Mutational analysis of a minibinder against an Ltp-like lipoprotein

Target sequence: MTDWKVTKEATCTETGVREGVCKRCGETIKQETQKKEHTPGDWEIQKDYTISSDGYVTPGVKVQKCKVCGQVLNQQEYTVELTVSQSNALARAASYLDYTSFSYKSLIDQLEFEGFSSEDATFAADHCGADWMVQAEKKARQYMDYSSFSRASLIGQLEFEGFTAEQAAHGADSVGL

Starting binder sequence: MKLTKKEKLKLIMMIQGYLYINGKEPSDEDLEKFVKLVKENKSDDEEIDIDKDELMRLVEKFQ

Structure prediction before any mutation:
Amino acid sequence: MTDWKVTKEATCTETGVREGVCKRCGETIKQETQKKEHTPGDWEIQKDYTISSDGYVTPGVKVQKCKVCGQVLNQQEYTVELTVSQSNALARAASYLDYTSFSYKSLIDQLEFEGFSSEDATFAADHCGADWMVQAEKKARQYMDYSSFSRASLIGQLEFEGFTAEQAAHGADSVGL
Amino acid sequence: MKLTKKEKLKLIMMIQGYLYINGKEPSDEDLEKFVKLVKENKSDDEEIDIDKDELMRLVEKFQ
Repeated sequence: MTDWKVTKEATCTETGVREGVCKRCGETIKQETQKKEHTPGDWEIQKDYTISSDGYVTPGVKVQKCKVCGQVLNQQEYTVELTVSQSNALARAASYLDYTSFSYKSLIDQLEFEGFSSEDATFAADHCGADWMVQAEKKARQYMDYSSFSRASLIGQLEFEGFTAEQAAHGADSVGL
Repeated sequence: MKLTKKEKLKLIMMIQGYLYINGKEPSDEDLEKFVKLVKENKSDDEEIDIDKDELMRLVEKFQ
């Protein structure tokens, strides 16, 4: 029988080595030892799910990696389902945006007025796909059709609507003010 | 009702959206809710008195 000594420790990515001396012949014997098992970590998000403006959920990806070497051991899709109220709020936001322009805040205000909760109105505004700079352009043109404005008064009106200072300035620029 | 110029213009925009979606004018109760919403934003401008009939006329004029 040979007394074995580990000369290289195995890891989860590399085999180890043990060495022994044959007591009968005196030769050194090297043997490969098996890799250690991976140690699974917690599930972590590699790619988040996304929600399109028409309410389509594209699944995200979560992974479980080895705590020691970082190798991906397991991979799963993950997703959410919209509530009926979320889907309705998002569809209503799309109808409003098809008709006219809004700031982020004013779209939320409009949806809340119809009886959507603050949470569902905010959800719709976050996922409706509006470009708020483009919305500011459209609203600036609409206000210029209603009344005469200076640059300062148009910016003031757009900010009152709920546009940021940057969005309001962009809107004024877009109509030549 | 008493509104600043900024409040009036925002309110007109909100009522136009309401008319488009619902196909009917807001009730007096609905209008009170709209006015409350627009007044949550601060406005330093001078207020003017405007009645519902004048407001709705402006809403229809600028459709």

The target is a putative host cell surface-exposed lipoprotein from Coriobacteriales containing an Ltp-like helix-turn-helix region. Its mostly helical site combines aromatic residues, including Y99, F113, Y143, Y146 and F160, with acidic ones such as D109, E112 and E161. The 63-residue binder lays helix 1 across this surface, supported by helices 2 and 3. All structures and binding outcomes are computed, and none has been tested experimentally. Mutations always refer to the binder, and the starting design is the first running best.

The first design carries F62M in helix 3, where the phenylalanine rests against target Y146. In silico, its affinity is about level with the running best, so F62 stays. Methionine also reaches Y146, as binder L9 now does, suggesting that this contact does not require a ring.

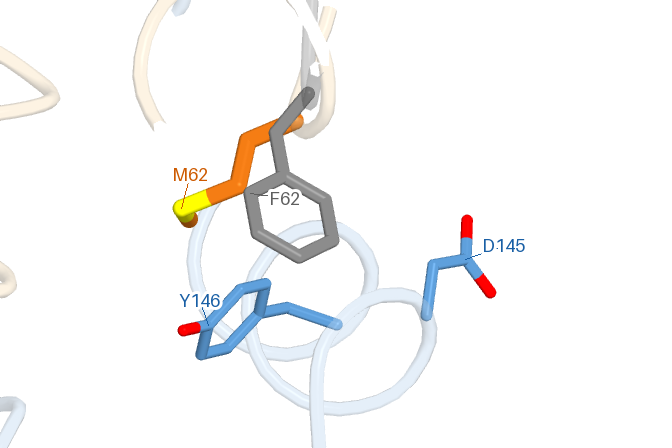
F62M beside target D145 and Y146, with the old side chain gray, the new one orange and target residues blue. Only one of the repeated predictions is pictured each time, with dashes for its possible hydrogen bonds; the text goes by what most predictions agree on, which may be fewer bonds.

K10D changes a helix 1 lysine that forms a salt bridge with target D109 and lies against F160. Predicted binding is far weaker, and the mutation is dropped. The variant cannot be placed reliably on the target, but repulsion between the new carboxylate and D109 is a plausible cause.

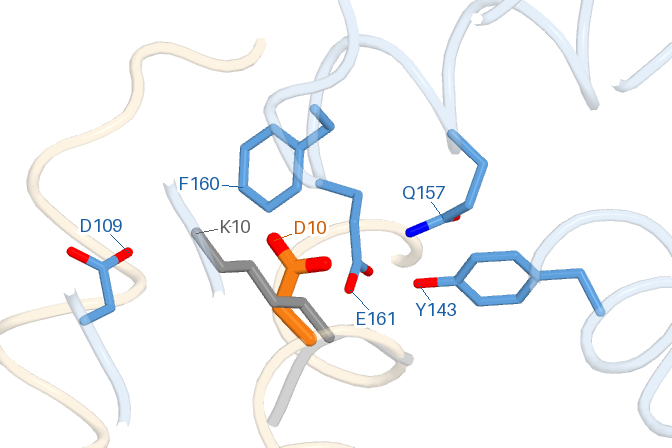
K10D, laid onto the earlier design's pose, with target D109, Y143, Q157, F160 and E161.

L9Y+Q16M alters helix 1, where L9 touches target Y143, F149 and Q157, and Q16 hydrogen-bonds to target Y146. The binder is expected to gain affinity, and this design becomes the running best. Y9 keeps the leucine's partners and adds Y146, while M16 settles against target Y99. Binder Y20 also picks up target S95, and binder F62 reaches target Q142 and Y143. Fuller packing on aromatic surfaces probably helps, although this comparison cannot divide the credit.

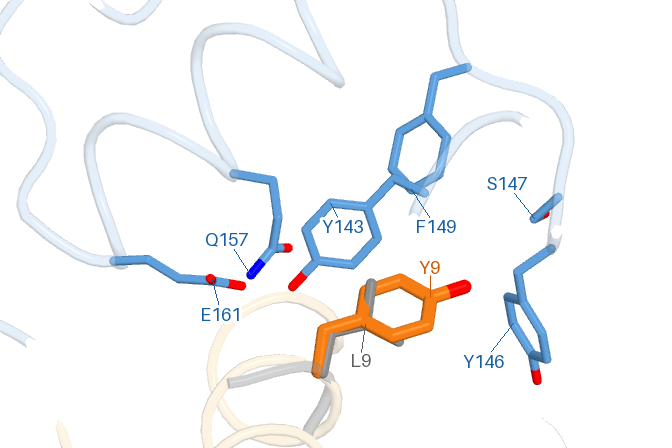
L9Y among target Y143, Y146, S147, F149, Q157 and E161.

M16I+K33S replaces the methionine on target Y99 and a helix 2 lysine on target F113. The modelled outcome is a loss of engagement, and the pair is discarded. Both new residues keep those partners and I16 adds target T100, but binder F62 loses target Q142. The branched isoleucine may fit less well, or the short serine may cover less of F113.

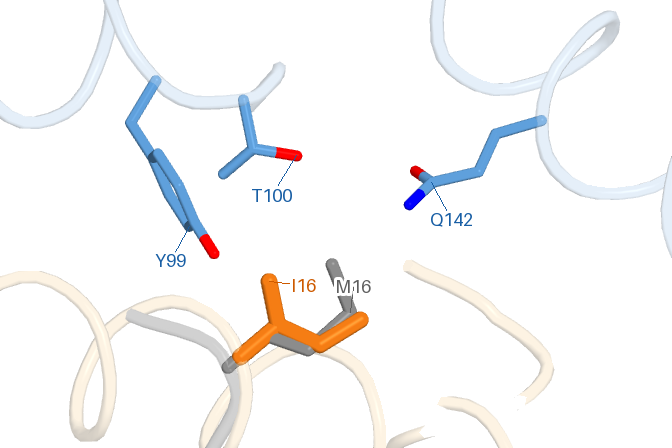
M16I near target Y99, T100 and Q142.

K5L+M13L changes two helix 1 residues: K5 grazes target Q157, and M13 sits against target K139, Q142 and Y143. Computed affinity falls far below the running best, which is retained. L5 remains peripheral, and L13 loses Q142. Leucine may suit this spot poorly, but the small contact change hardly explains so large a loss, and neither mutation is tested alone.

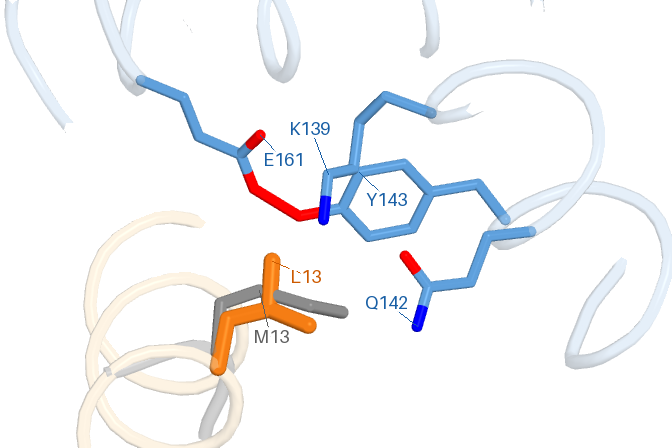
M13L with target K139, Q142, Y143 and E161.

Q63I replaces the C-terminal glutamine, which hydrogen-bonds to target Y99. Binding is predicted to be weaker, so Q63 stays. Isoleucine only brushes Y99, and the inability of its side chain to hydrogen-bond likely accounts for the loss.

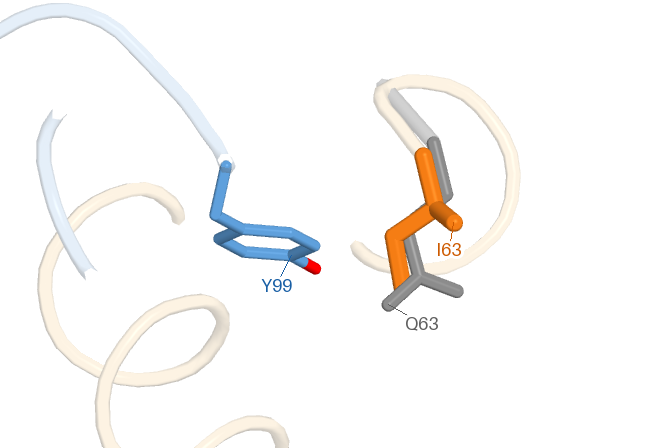
Q63I beside target Y99.

Y9H exchanges the tyrosine lying among target Y143, Y146, F149 and Q157. The binder is expected to lose affinity, and Y9 is kept. Histidine gains a hydrogen bond to Q157 but gives up Y146, suggesting that broad aromatic coverage is worth more here than an added polar bond.

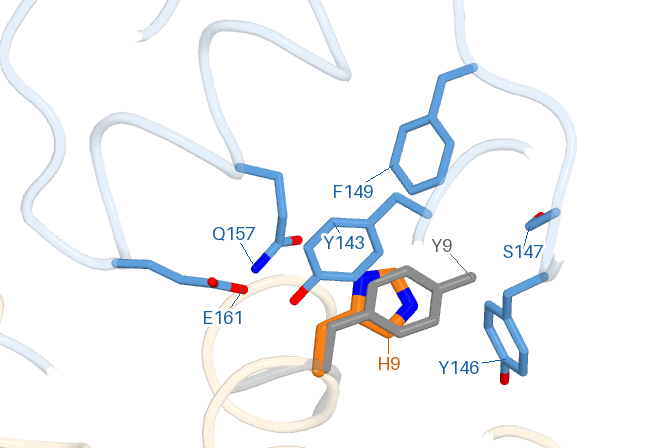
Y9H among target Y143, Y146, S147, F149, Q157 and E161.

M16Q restores the original glutamine in place of the methionine on target Y99. The computed result is poorer engagement, so M16 remains. Glutamine still touches Y99 and binder Y9 gains a hydrogen bond to target S147, but binder K61 loses target Y146. This reversion isolates a benefit from methionine when Y9 is present, probably because its flexible, nonpolar chain suits the Y99 ring.

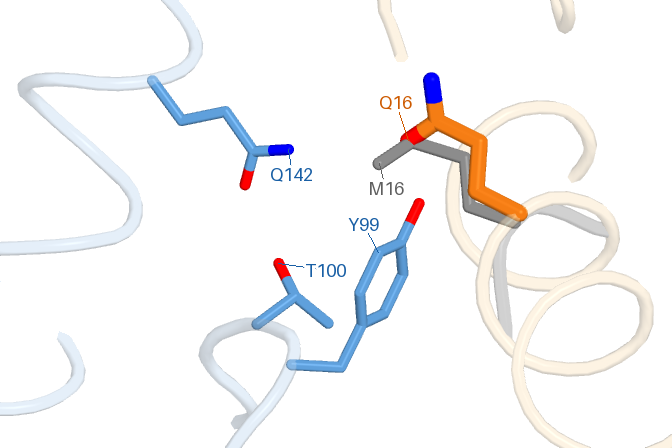
M16Q near target Y99, T100 and Q142.

L58F enlarges a helix 3 residue that only skims target Y146. In silico, affinity is comparable to the running best, and the mutation is not adopted. Phenylalanine makes equally marginal contact, so the position seems too peripheral to profit from bulk.

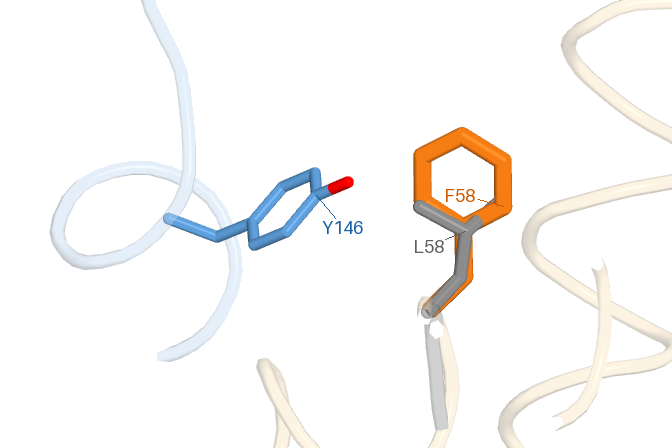
L58F beside target Y146.

K33R+V38P alters helix 2, where K33 leans on target F113 and V38 grazes target F160. Modelled binding is weaker, and neither mutation is kept. R33 adds a hydrogen bond to the F113 backbone, but P38 has no stable target contact and binder Y20 loses target S95. Proline may disturb the helix, although its effect cannot be separated from that of arginine.

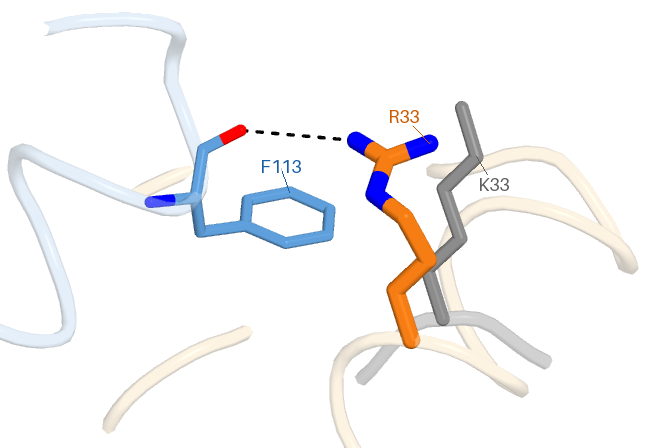
K33R beside target F113.

K6Y+Y20S acts on both ends of helix 1. K6 lies against target G156, Q157 and F160, with a backbone hydrogen bond to Q157, while Y20 covers target S95 and Y99. A large loss of affinity is predicted, and the running best stands. No dependable bound arrangement emerges, so contacts cannot explain the result. Crowding by a ring at position 6 and lost packing at position 20 are both possible.

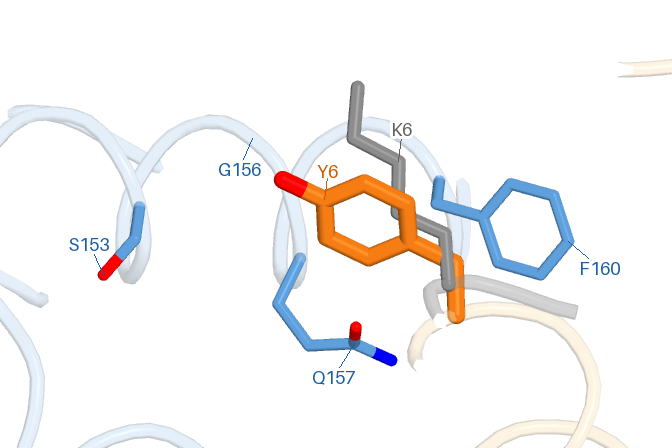
K6Y with target S153, G156, Q157 and F160.

K10Y replaces a lysine that, in the running best, touches target F160 and E161 and sits near the like charge of target K105. The predicted outcome is improved engagement, making this the running best. Y10 packs against target S106, F160 and E161 and hydrogen-bonds to D109, while binder N41 gains a hydrogen bond to K105. Tyrosine plausibly relieves repulsion from K105 and adds packing without opposing D109 as aspartate would.

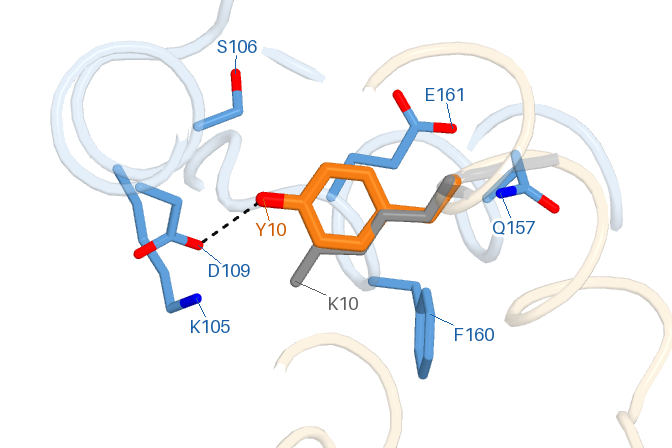
K10Y among target K105, S106, D109, Q157, F160 and E161.

Y20K substitutes the tyrosine resting on target S95 and Y99. Computed affinity is on par with the running best, so Y20 stays. Lysine holds Y99, and binder I21 takes over S95, which may compensate for the missing ring.

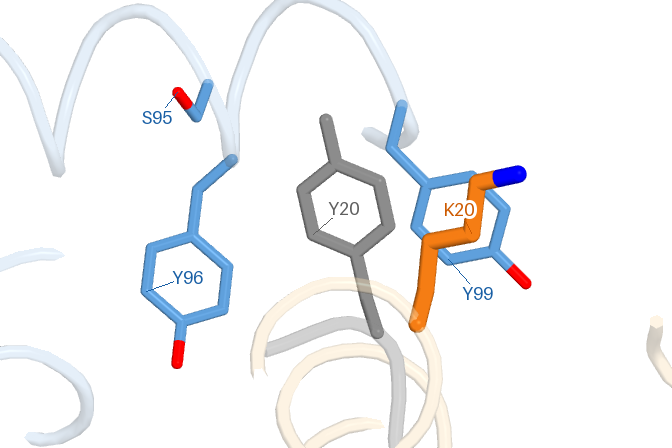
Y20K near target S95, Y96 and Y99.

Y20N puts a short amide at the same position over target S95 and Y99. Predicted binding is about the same, and Y20 again remains. Asparagine likewise keeps Y99 while binder I21 reaches S95. This tolerance hints, without proof, that K6Y was the costlier half of K6Y+Y20S.

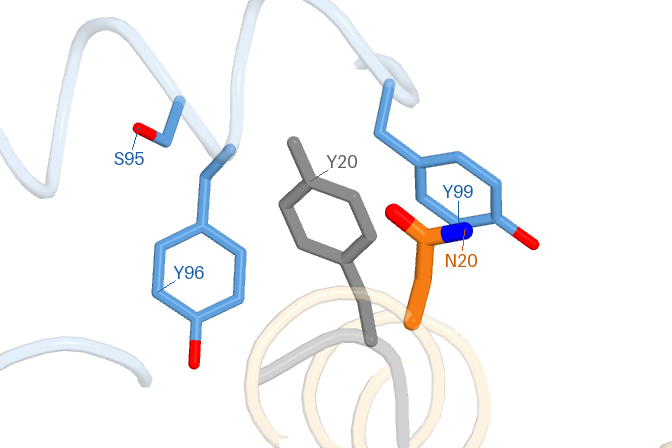
Y20N near target S95, Y96 and Y99.

E40R reverses the charge of a helix 2 residue with no persistent target contact. The binder is expected to gain affinity, and the design becomes the running best. R40 forms salt bridges with target D109 and E112, although binder N41 loses its hydrogen bond to target K105. Matching this acidic patch with a long, positive side chain apparently outweighs that loss.

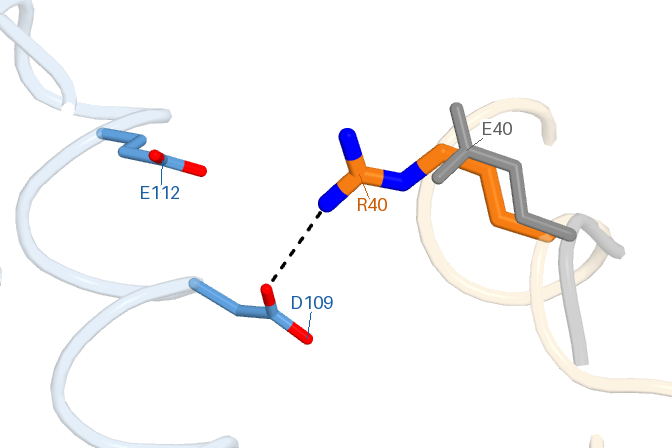
E40R beside target D109 and E112.

M13S+L58K changes the methionine against target K139, Q142 and Y143 and the leucine at the edge of target Y146. Modelled engagement is essentially unchanged, and the pair is not carried forward. S13 trades its packing for a hydrogen bond to K139, while K58 stays marginal. Binder Y9 gains a backbone hydrogen bond to target Y143 and a hydrogen bond to S147, binder M16 reaches target T100, and binder S43 loses target F160. The gains may offset the lost packing, so methionine does not appear indispensable at position 13.

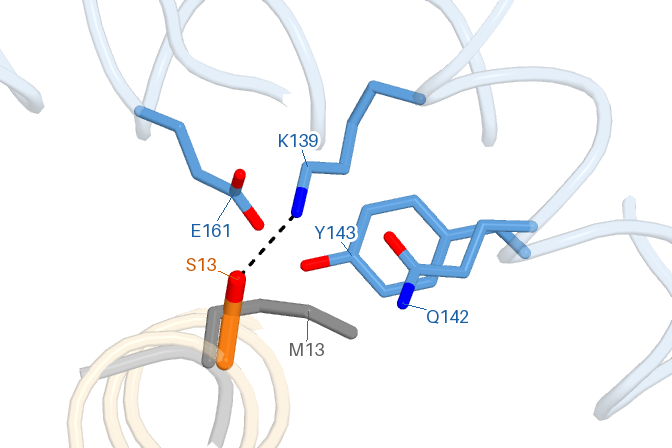
M13S with target K139, Q142, Y143 and E161.

The best design overall is L9Y+K10Y+Q16M+E40R, which has a confidently modelled interface and is predicted to bind far better than the start.

Final binder sequence: MKLTKKEKYYLIMMIMGYLYINGKEPSDEDLEKFVKLVKRNKSDDEEIDIDKDELMRLVEKFQ

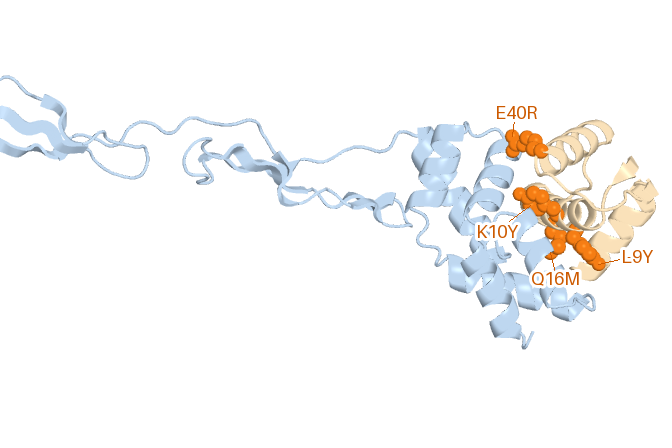
The final complex, with the target pale blue, the binder pale orange and the side chains that differ from the start as orange spheres.

The predictions favor a binder whose first helix covers the target's aromatic surfaces. They prefer tyrosine at position 9 against target Y143, Y146 and F149, tyrosine at 10 to span F160 and D109, and methionine at 16 against Y99. On helix 2, they favor arginine at 40 opposite target D109 and E112. These accompany contacts present from the start, including binder K6, E7 and N41 on target F160, and binder Y18, D30, K33 and F34 on target F113. Positions 20, 58 and 62 tolerate the substitutions tried, whereas position 63 prefers a hydrogen-bonding glutamine to isoleucine.

The predictions disfavor a negative charge at 10, the smaller histidine ring at 9 and a polar amide at 16. They also argue against M16I+K33S, K33R+V38P and especially K5L+M13L and K6Y+Y20S, although these warnings apply to the pairs and not to any single mutation.